# An antibody Fv against a pinworm spore coat protein

The target was the spore coat protein of Enterobius vermicularis.

Target sequence: MINQKYVDGCAATPAADCTCNINPVDLFLNFAVTGPTTDANGCDSYTATCTCTAGNTNCQVQLFDAVALGGNNVGNVPFTGTLTMTVTCPPGSDGLFFRGTLTSGATSTTINNFMSANCVNA

Starting Fv, numbered sequentially along each chain: VH: DVQLVESGGGLVQPGGSRKLSCAASGFTFSDYDMHWVRQAPEMGLEWVAYIDSDGNMKYYGDTVKGRFTISRDNPKNTLFLQMTSLRSEDTAMYYCARGLSSSDSRGGFMEYWGQGTSVTVSS VL: NIMLTQSPSSLAVSAGERVTMSCKSTQSLSNYDGSQNYFAWYQQKPGQSPKLLIYWASTRASGVPDRFTGSGSGTDFTLTINSVQPEDLAVYYCHQVLIGSTFGGGTKLEIK

The predicted pose of the binder on its target:
Amino acid sequence: MINQKYVDGCAATPAADCTCNINPVDLFLNFAVTGPTTDANGCDSYTATCTCTAGNTNCQVQLFDAVALGGNNVGNVPFTGTLTMTVTCPPGSDGLFFRGTLTSGATSTTINNFMSANCVNA
Amino acid sequence: DVQLVESGGGLVQPGGSRKLSCAASGFTFSDYDMHWVRQAPEMGLEWVAYIDSDGNMKYYGDTVKGRFTISRDNPKNTLFLQMTSLRSEDTAMYYCARGLSSSDSRGGFMEYWGQGTSVTVSS
Amino acid sequence: NIMLTQSPSSLAVSAGERVTMSCKSTQSLSNYDGSQNYFAWYQQKPGQSPKLLIYWASTRASGVPDRFTGSGSGTDFTLTINSVQPEDLAVYYCHQVLIGSTFGGGTKLEIK
């Protein structure tokens, strides 16, 4: 039986399950990963950072679905300078699939349903 | 025909180092993800390491992380496993294995396996 | 970390019989929409290297006879050999590739 959590409110509603049950540190290659911390909603959050070496022109973050070992690519995010990815496990993911918000300068994009990532600094 | 031939095994003392090689032929080596898997005497299979076709992504089993390094030399069609800080529990037959495909999510499934090379860690 | 538990650890049957063996995962092995399961079965005959039998839980690898059938999803997977042949004497291993790579402990099949 799956555990249910209740939040304060006018009706009995199970708390959203937003705990991450996999650790991105070993699955996100060539990132500096910190966390987990607790965000404003009480959910696990990680910060993953990668840096494009000055002069490199092909820096990108590659994100892969549920197969870390050569899985399907679900996103390529090119960047310059520093890219920061905020990583959460949304409700309904069972803590196994990440949601990432990737920010580089003024550009921001969101990728869902990935399990691994690689920072390409080339 | 696809062939994978492991070499470099043998007897080594605890704390020692050993570099295994896997020579690949019969396919375009640089198109495929590769693995090392080991099997202790009379035991089951234990995945050791993974490397993607370009050598950019590497993953390791928990028992070898920090001690073993997987690498590849695509021009020479050769996969390597550098083992350091060897322990008695590293005694096993070491197989190299080719992923099913590098162009999709099938690269984690191991279609072709070599015959293995034996490593014995004993004083 | 994902653990795979195979049952039974061993069994012995007569040729022609149907065999079923199980693999259970501590976590679901399916992708987000449930369309794929990151799961495989391997066969290792005595003195030989392992051989891929089934991938994506139910897809037979090339050259694998149709008496081998993989089924299941999520956390529960089954390998069935519809009419066991003498050459099916082997240890069978389940395998997950969702997070890293993990093998089960194996099921040893013997022919009486």

All structures and binding effects described here were predicted by computation, and none was measured.

## The CDR-L3 loop

The mutant with leucine in place of light-chain Ile99, modelled with the target, seemed a stronger binder than the starting design. Isoleucine had touched target Ile22 and Met115, whereas leucine lay against Leu27, Val67 and Met115. Branching farther from the backbone probably suited this hydrophobic patch. The mutant became the parent sequence, the base for further substitutions.

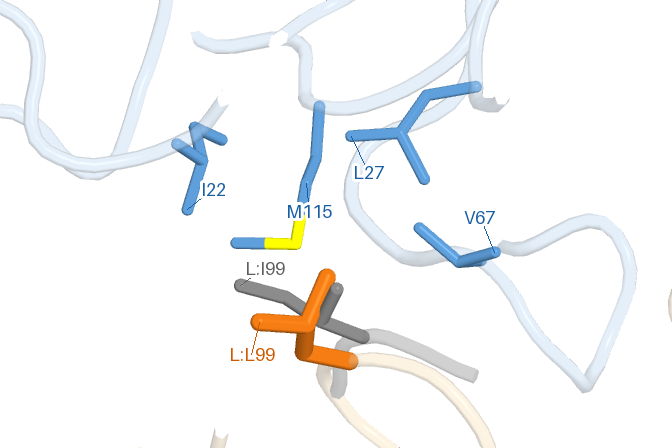
Leucine in place of light-chain Ile99 beside target Ile22, Leu27, Val67 and Met115, with the old side chain gray, the new one orange and the target's residues blue. Dashes in these pictures mark polar contacts in a single prediction; the text counts only contacts that most of the models share.

In silico, alanine in place of light-chain Val97 left affinity on par with the parent sequence, which was retained. Valine had rested on target Leu69, while alanine only grazed Ala66 and Val67. That valine contact was apparently dispensable.

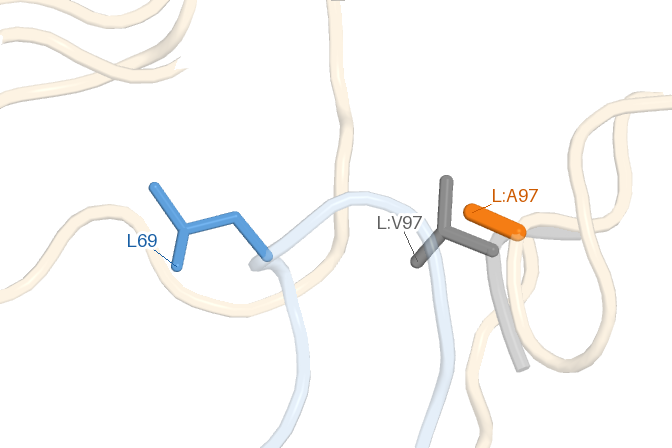
Alanine in place of light-chain Val97, with target Leu69.

## Around target Val67, Ala68 and Leu69

Valine in place of heavy-chain Tyr50, with histidine in place of light-chain Gly100, brought a predicted gain in binding. Tyrosine had contacted target Leu69; valine reached Ala68 too, and heavy-chain Asp33, Trp47 and Met57 gained contacts with this loop. Histidine leaned on target Val67, which glycine had hardly reached. Removing the aromatic ring may have let the loop settle in, though neither substitution could be credited alone. Both were carried forward.

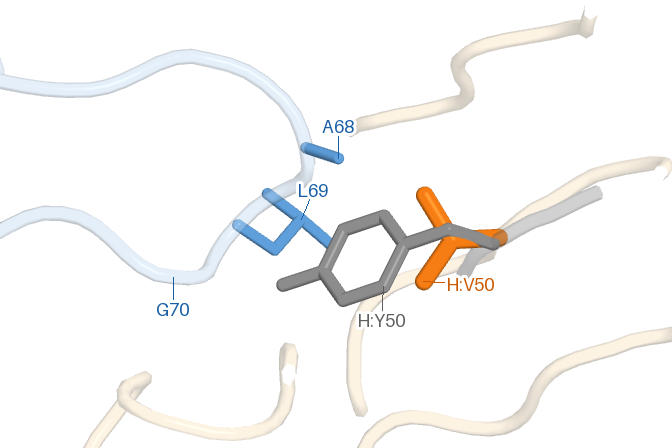
Valine in place of heavy-chain Tyr50, with target Ala68, Leu69 and Gly70.

Benchmarked against the new parent sequence, the mutant with phenylalanine in place of light-chain Leu98 and glycine in place of light-chain His100 ranked lower for predicted binding. Phenylalanine kept leucine's backbone hydrogen bond to target Val67 and its Met115 contact, but traded Ala66 for Phe97. Glycine, having no side chain, largely released Val67. Either could have been responsible.

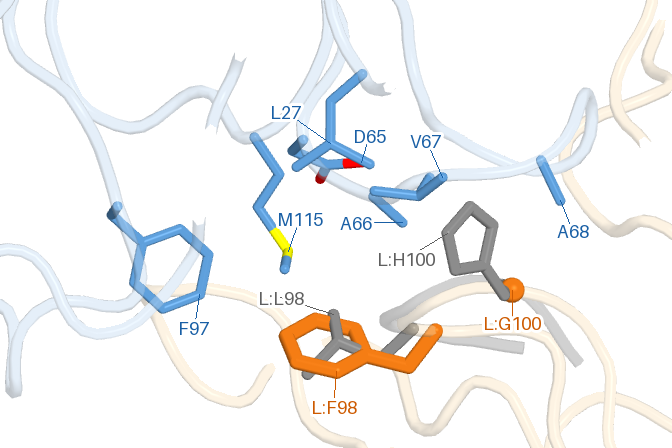
Phenylalanine in place of light-chain Leu98 and glycine in place of His100, with target Ala66, Val67, Phe97 and Met115.

With isoleucine in place of light-chain Leu99 and glycine in place of light-chain His100, computed binding was weaker than that of the parent sequence. Leucine had spanned target Ile22, Leu27, Val67 and Met115, but isoleucine held only Met115. Both positions thus let go of Val67, a plausible cause.

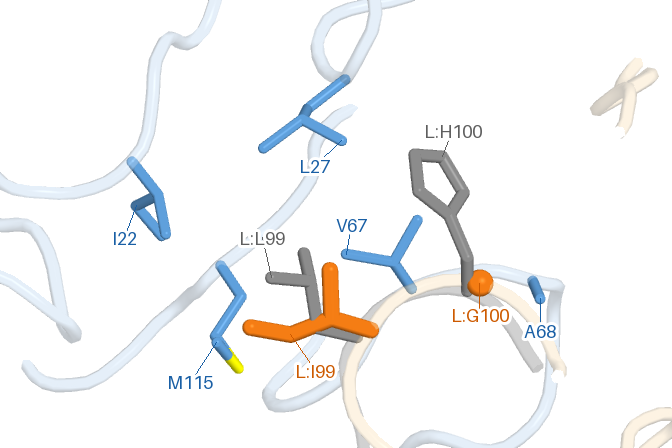
Isoleucine in place of light-chain Leu99 and glycine in place of His100, with target Ile22, Leu27, Val67 and Met115.

## The CDR1 loops and their neighbours

The mutant with asparagine in place of heavy-chain Asp33 and aspartate in place of light-chain Ser30 appeared, in the model, a stronger binder. Their own contacts were unchanged: heavy-chain position 33 touched target Leu69, and light-chain position 30 skimmed target Phe97. Nearby, light-chain Tyr32 gained contacts with target Asp65 and Phe97. Removing a charge beside a leucine may have helped, but the substitutions were not separated. This mutant became the parent sequence.

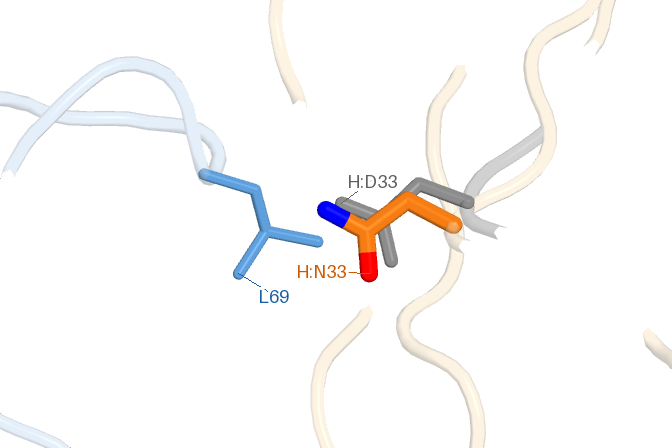
Asparagine in place of heavy-chain Asp33, with target Leu69.

Predicted affinity fell sharply with serine in place of heavy-chain Asn56 and arginine in place of light-chain Leu98. Serine, like asparagine, scarcely met target Asn30, and arginine kept the backbone bond to Val67 and the contacts with Phe97 and Met115. The contacts did not explain the drop, although a charge against those nonpolar residues could be costly.

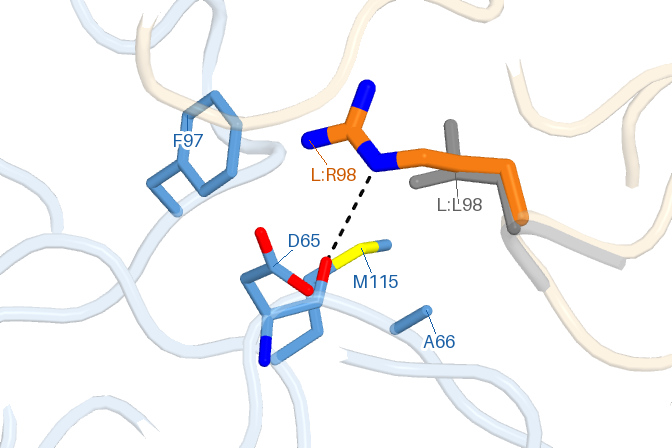
Arginine in place of light-chain Leu98, with target Asp65, Ala66, Phe97 and Met115.

Serine in place of heavy-chain Tyr59, with methionine in place of light-chain Tyr32, caused a large loss in modelled binding. Tyr59 had covered target Leu29, Val67, Ala68 and Leu69, whereas serine only brushed Ala68. Tyr32 had covered target Asp65, Val74, Phe97 and Asn113, of which methionine kept Asn113. Losing two broad aromatic surfaces was the likely cause, in unknown proportions.

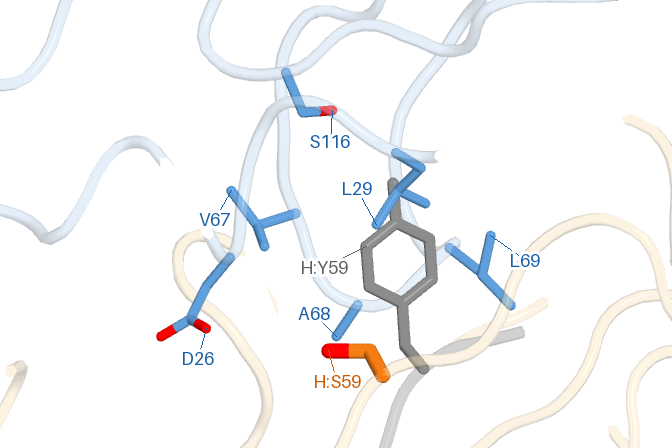
Serine in place of heavy-chain Tyr59, with target Leu29, Val67, Ala68 and Leu69.

## Target Phe97, Met115 and the adjoining loop

Against the parent sequence, the mutant with tyrosine in place of light-chain Leu98 ranked lower for predicted binding. Tyrosine preserved leucine's contacts and added target Ala66, while light-chain Gln27 lost target Leu96. The bulkier ring may have disturbed its surroundings; an extra contact did not guarantee a better fit.

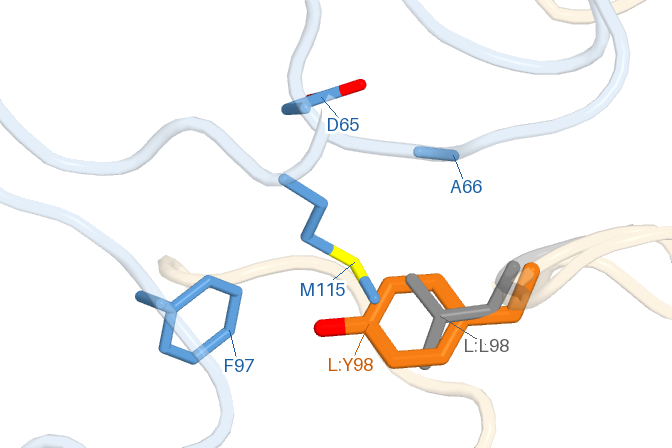
Tyrosine in place of light-chain Leu98, with target Asp65, Ala66, Phe97 and Met115.

For the mutant with glutamine in place of heavy-chain Asn33 and proline in place of heavy-chain Ile51, computed binding was far weaker. Glutamine still touched target Leu69 and added a hydrogen bond to its backbone. Proline lost isoleucine's faint contact with Leu69, and neighbouring heavy-chain Asp52 came away from it too. Proline, which constrains the backbone and lacks an amide hydrogen, may have distorted CDR-H2, but its effect was not isolated.

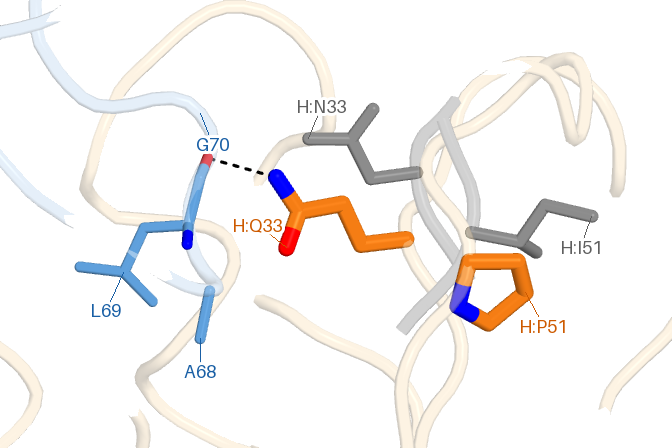
Glutamine in place of heavy-chain Asn33 and proline in place of Ile51, with target Ala68, Leu69 and Gly70.

Modelled with the target, the mutant with glutamate in place of light-chain His100 seemed a weaker binder. Histidine had rested on target Val67, whereas glutamate lay loosely near Asp26 and Leu27, and light-chain Leu99 also lost Val67. Poorer packing probably mattered, perhaps along with repulsion from Asp26.

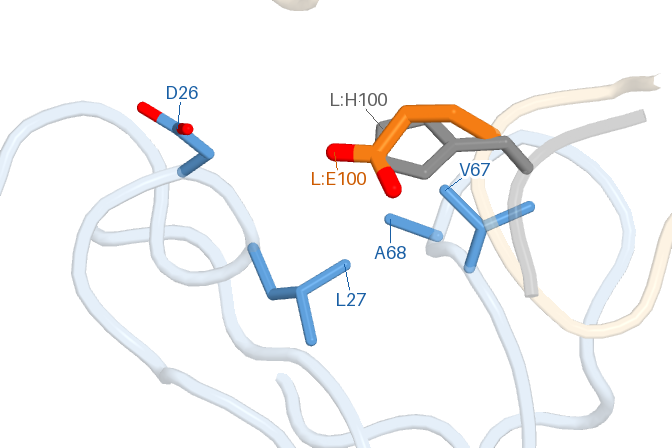
Glutamate in place of light-chain His100, with target Asp26, Leu27, Val67 and Ala68.

## Where CDR-H2 met CDR-L3

In silico, affinity declined steeply with tyrosine in place of heavy-chain Val50 and glycine in place of light-chain His100. Tyrosine kept target Leu69 but lost Ala68, and glycine barely reached Val67. Heavy-chain Trp47 shifted from Ala68 to Leu69, while heavy-chain Asp52 and Met57 lost Leu69. This reversal supported the value of the earlier pair without dividing the credit.

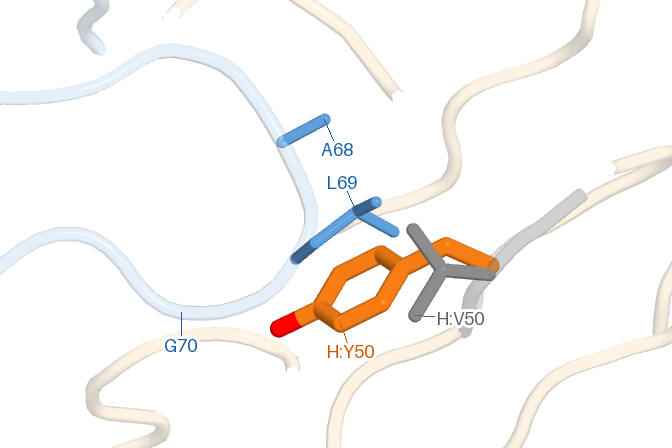
Tyrosine in place of heavy-chain Val50, with target Ala68, Leu69 and Gly70.

Tryptophan in place of heavy-chain Asp52, with threonine in place of heavy-chain Gly107, produced a large predicted loss in binding. Aspartate had touched target Leu69, whereas tryptophan lay on Phe64 and Gly70; position 107 remained marginal to the interface. Heavy-chain Met57 and Tyr59 also lost Leu69, although light-chain Val97 and Ser101 gained it. The large ring may have displaced the target loop, or threonine may have strained CDR-H3.

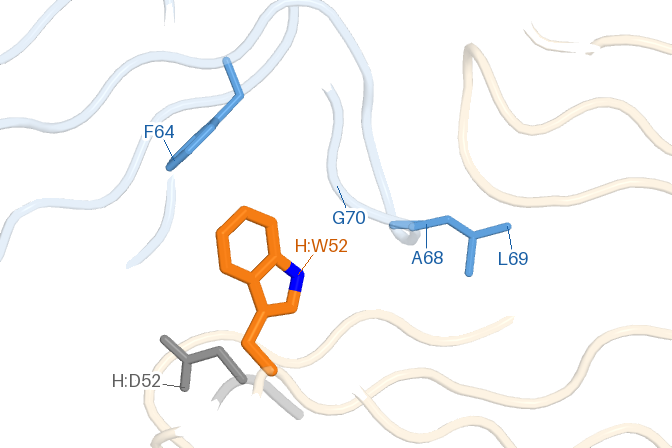
Tryptophan in place of heavy-chain Asp52, with target Phe64, Ala68, Leu69 and Gly70.

Benchmarked against the current parent sequence, isoleucine in place of light-chain Leu99 with glycine in place of light-chain His100 ranked far lower for predicted binding. As before, both positions gave up their packing on target Val67, while isoleucine retained Met115. Light-chain Gln27 also lost target Leu96.

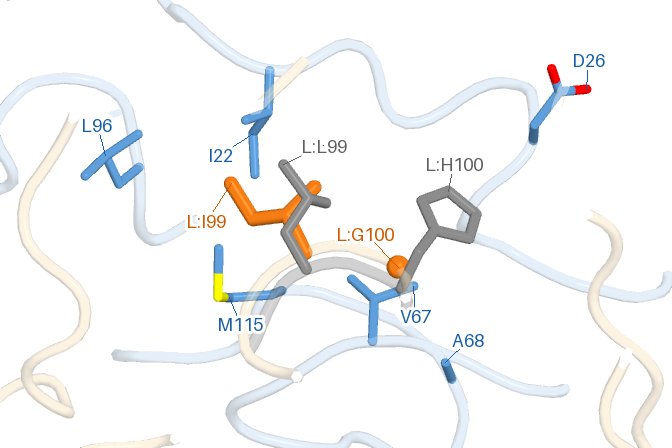
Isoleucine in place of light-chain Leu99 and glycine in place of His100, with target Val67, Ala68, Leu96 and Met115.

## The side chains facing target Val67 and Leu69

With isoleucine alone in place of light-chain Leu99, computed binding was weaker than that of the parent sequence. Target Met115 stayed in contact and Val67 was lost, again suggesting that leucine's shape mattered. The decline was smaller than with glycine added at light-chain position 100, implying that His100 made its own contribution.

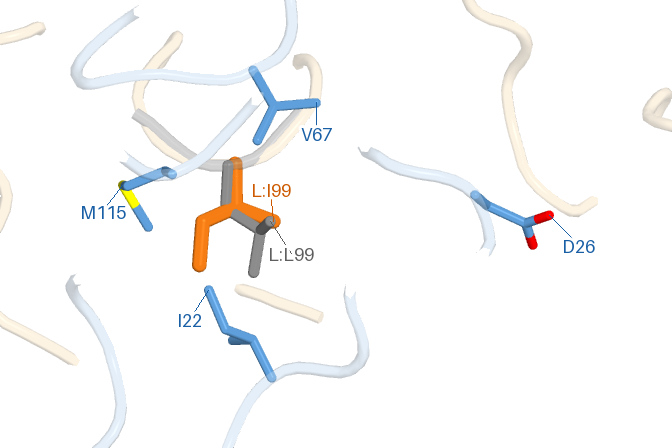
Isoleucine in place of light-chain Leu99, with target Ile22, Asp26, Val67 and Met115.

The modelled mutant with threonine in place of heavy-chain Asn33 seemed a weaker binder. Both residues touched target Leu69, so the contacts offered no explanation. Being neutral and polar was apparently not enough here.

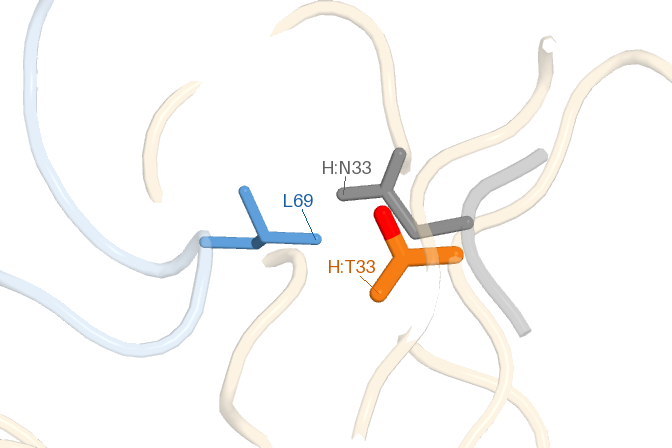
Threonine in place of heavy-chain Asn33, with target Leu69.

Predicted affinity declined with phenylalanine in place of light-chain Leu98 and arginine in place of light-chain Leu99. Phenylalanine reproduced the old contacts, while arginine kept target Val67 but lost Met115. The salt bridge between heavy-chain Lys65 and target Asp26 also disappeared. Added bulk, or a charge on this hydrophobic patch, could have been the cause.

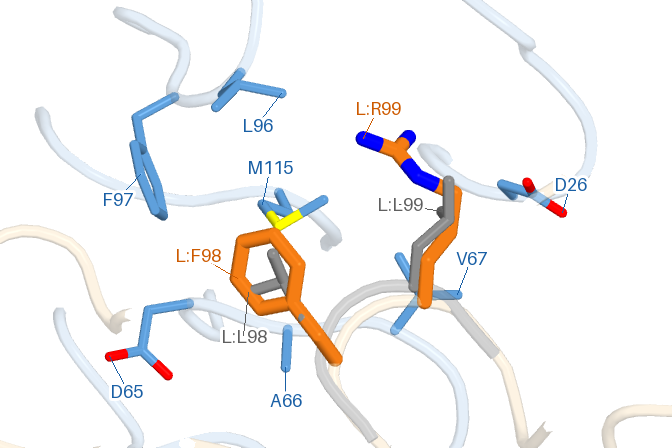
Phenylalanine in place of light-chain Leu98 and arginine in place of Leu99, with target Asp26, Val67, Phe97 and Met115.

## What the target asked of a binder

The best design carried heavy-chain Asn33 and Val50 with light-chain Asp30, Leu99 and His100. Its predicted binding far surpassed that of the starting design, and its interface was modelled with confidence.

Final sequence: VH: DVQLVESGGGLVQPGGSRKLSCAASGFTFSDYNMHWVRQAPEMGLEWVAVIDSDGNMKYYGDTVKGRFTISRDNPKNTLFLQMTSLRSEDTAMYYCARGLSSSDSRGGFMEYWGQGTSVTVSS VL: NIMLTQSPSSLAVSAGERVTMSCKSTQSLDNYDGSQNYFAWYQQKPGQSPKLLIYWASTRASGVPDRFTGSGSGTDFTLTINSVQPEDLAVYYCHQVLLHSTFGGGTKLEIK

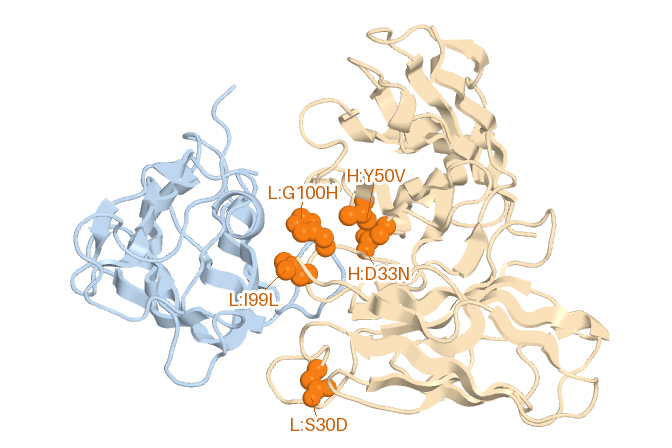
The final complex, with the target pale blue, the binder pale orange and the side chains that differ from the start as orange spheres.

The predictions favored close, largely nonpolar packing around target Val67, Ala68 and Leu69. On the light chain, this meant leucine at 99 bridging Val67 and Met115, histidine at 100 against Val67, and leucine at 98 against Phe97 and Met115, with its backbone bonded to Val67. On the heavy chain, it meant compact valine at 50 and asparagine at 33, though both arrived with partner substitutions.

Heavy-chain Tyr59 and light-chain Tyr32 supplied broad aromatic surfaces that the predictions favored keeping. Heavy-chain Met57 added hydrophobic packing. Polar contacts, not tested directly, ran from light-chain Tyr38 to target Asp65 and Asn72, and from heavy-chain Lys65 to target Asp26.

On the light chain, the predictions disfavored tyrosine at 98, isoleucine at 99, and glutamate or glycine at 100; on the heavy chain, they disfavored threonine at 33. Phenylalanine at light-chain 98, arginine at light-chain 98 or 99, proline at heavy-chain 51 and tryptophan at heavy-chain 52 also warranted caution, though each appeared only within a pair. Overall, the predictions favored side chains shaped to fit the target loop over merely larger ones.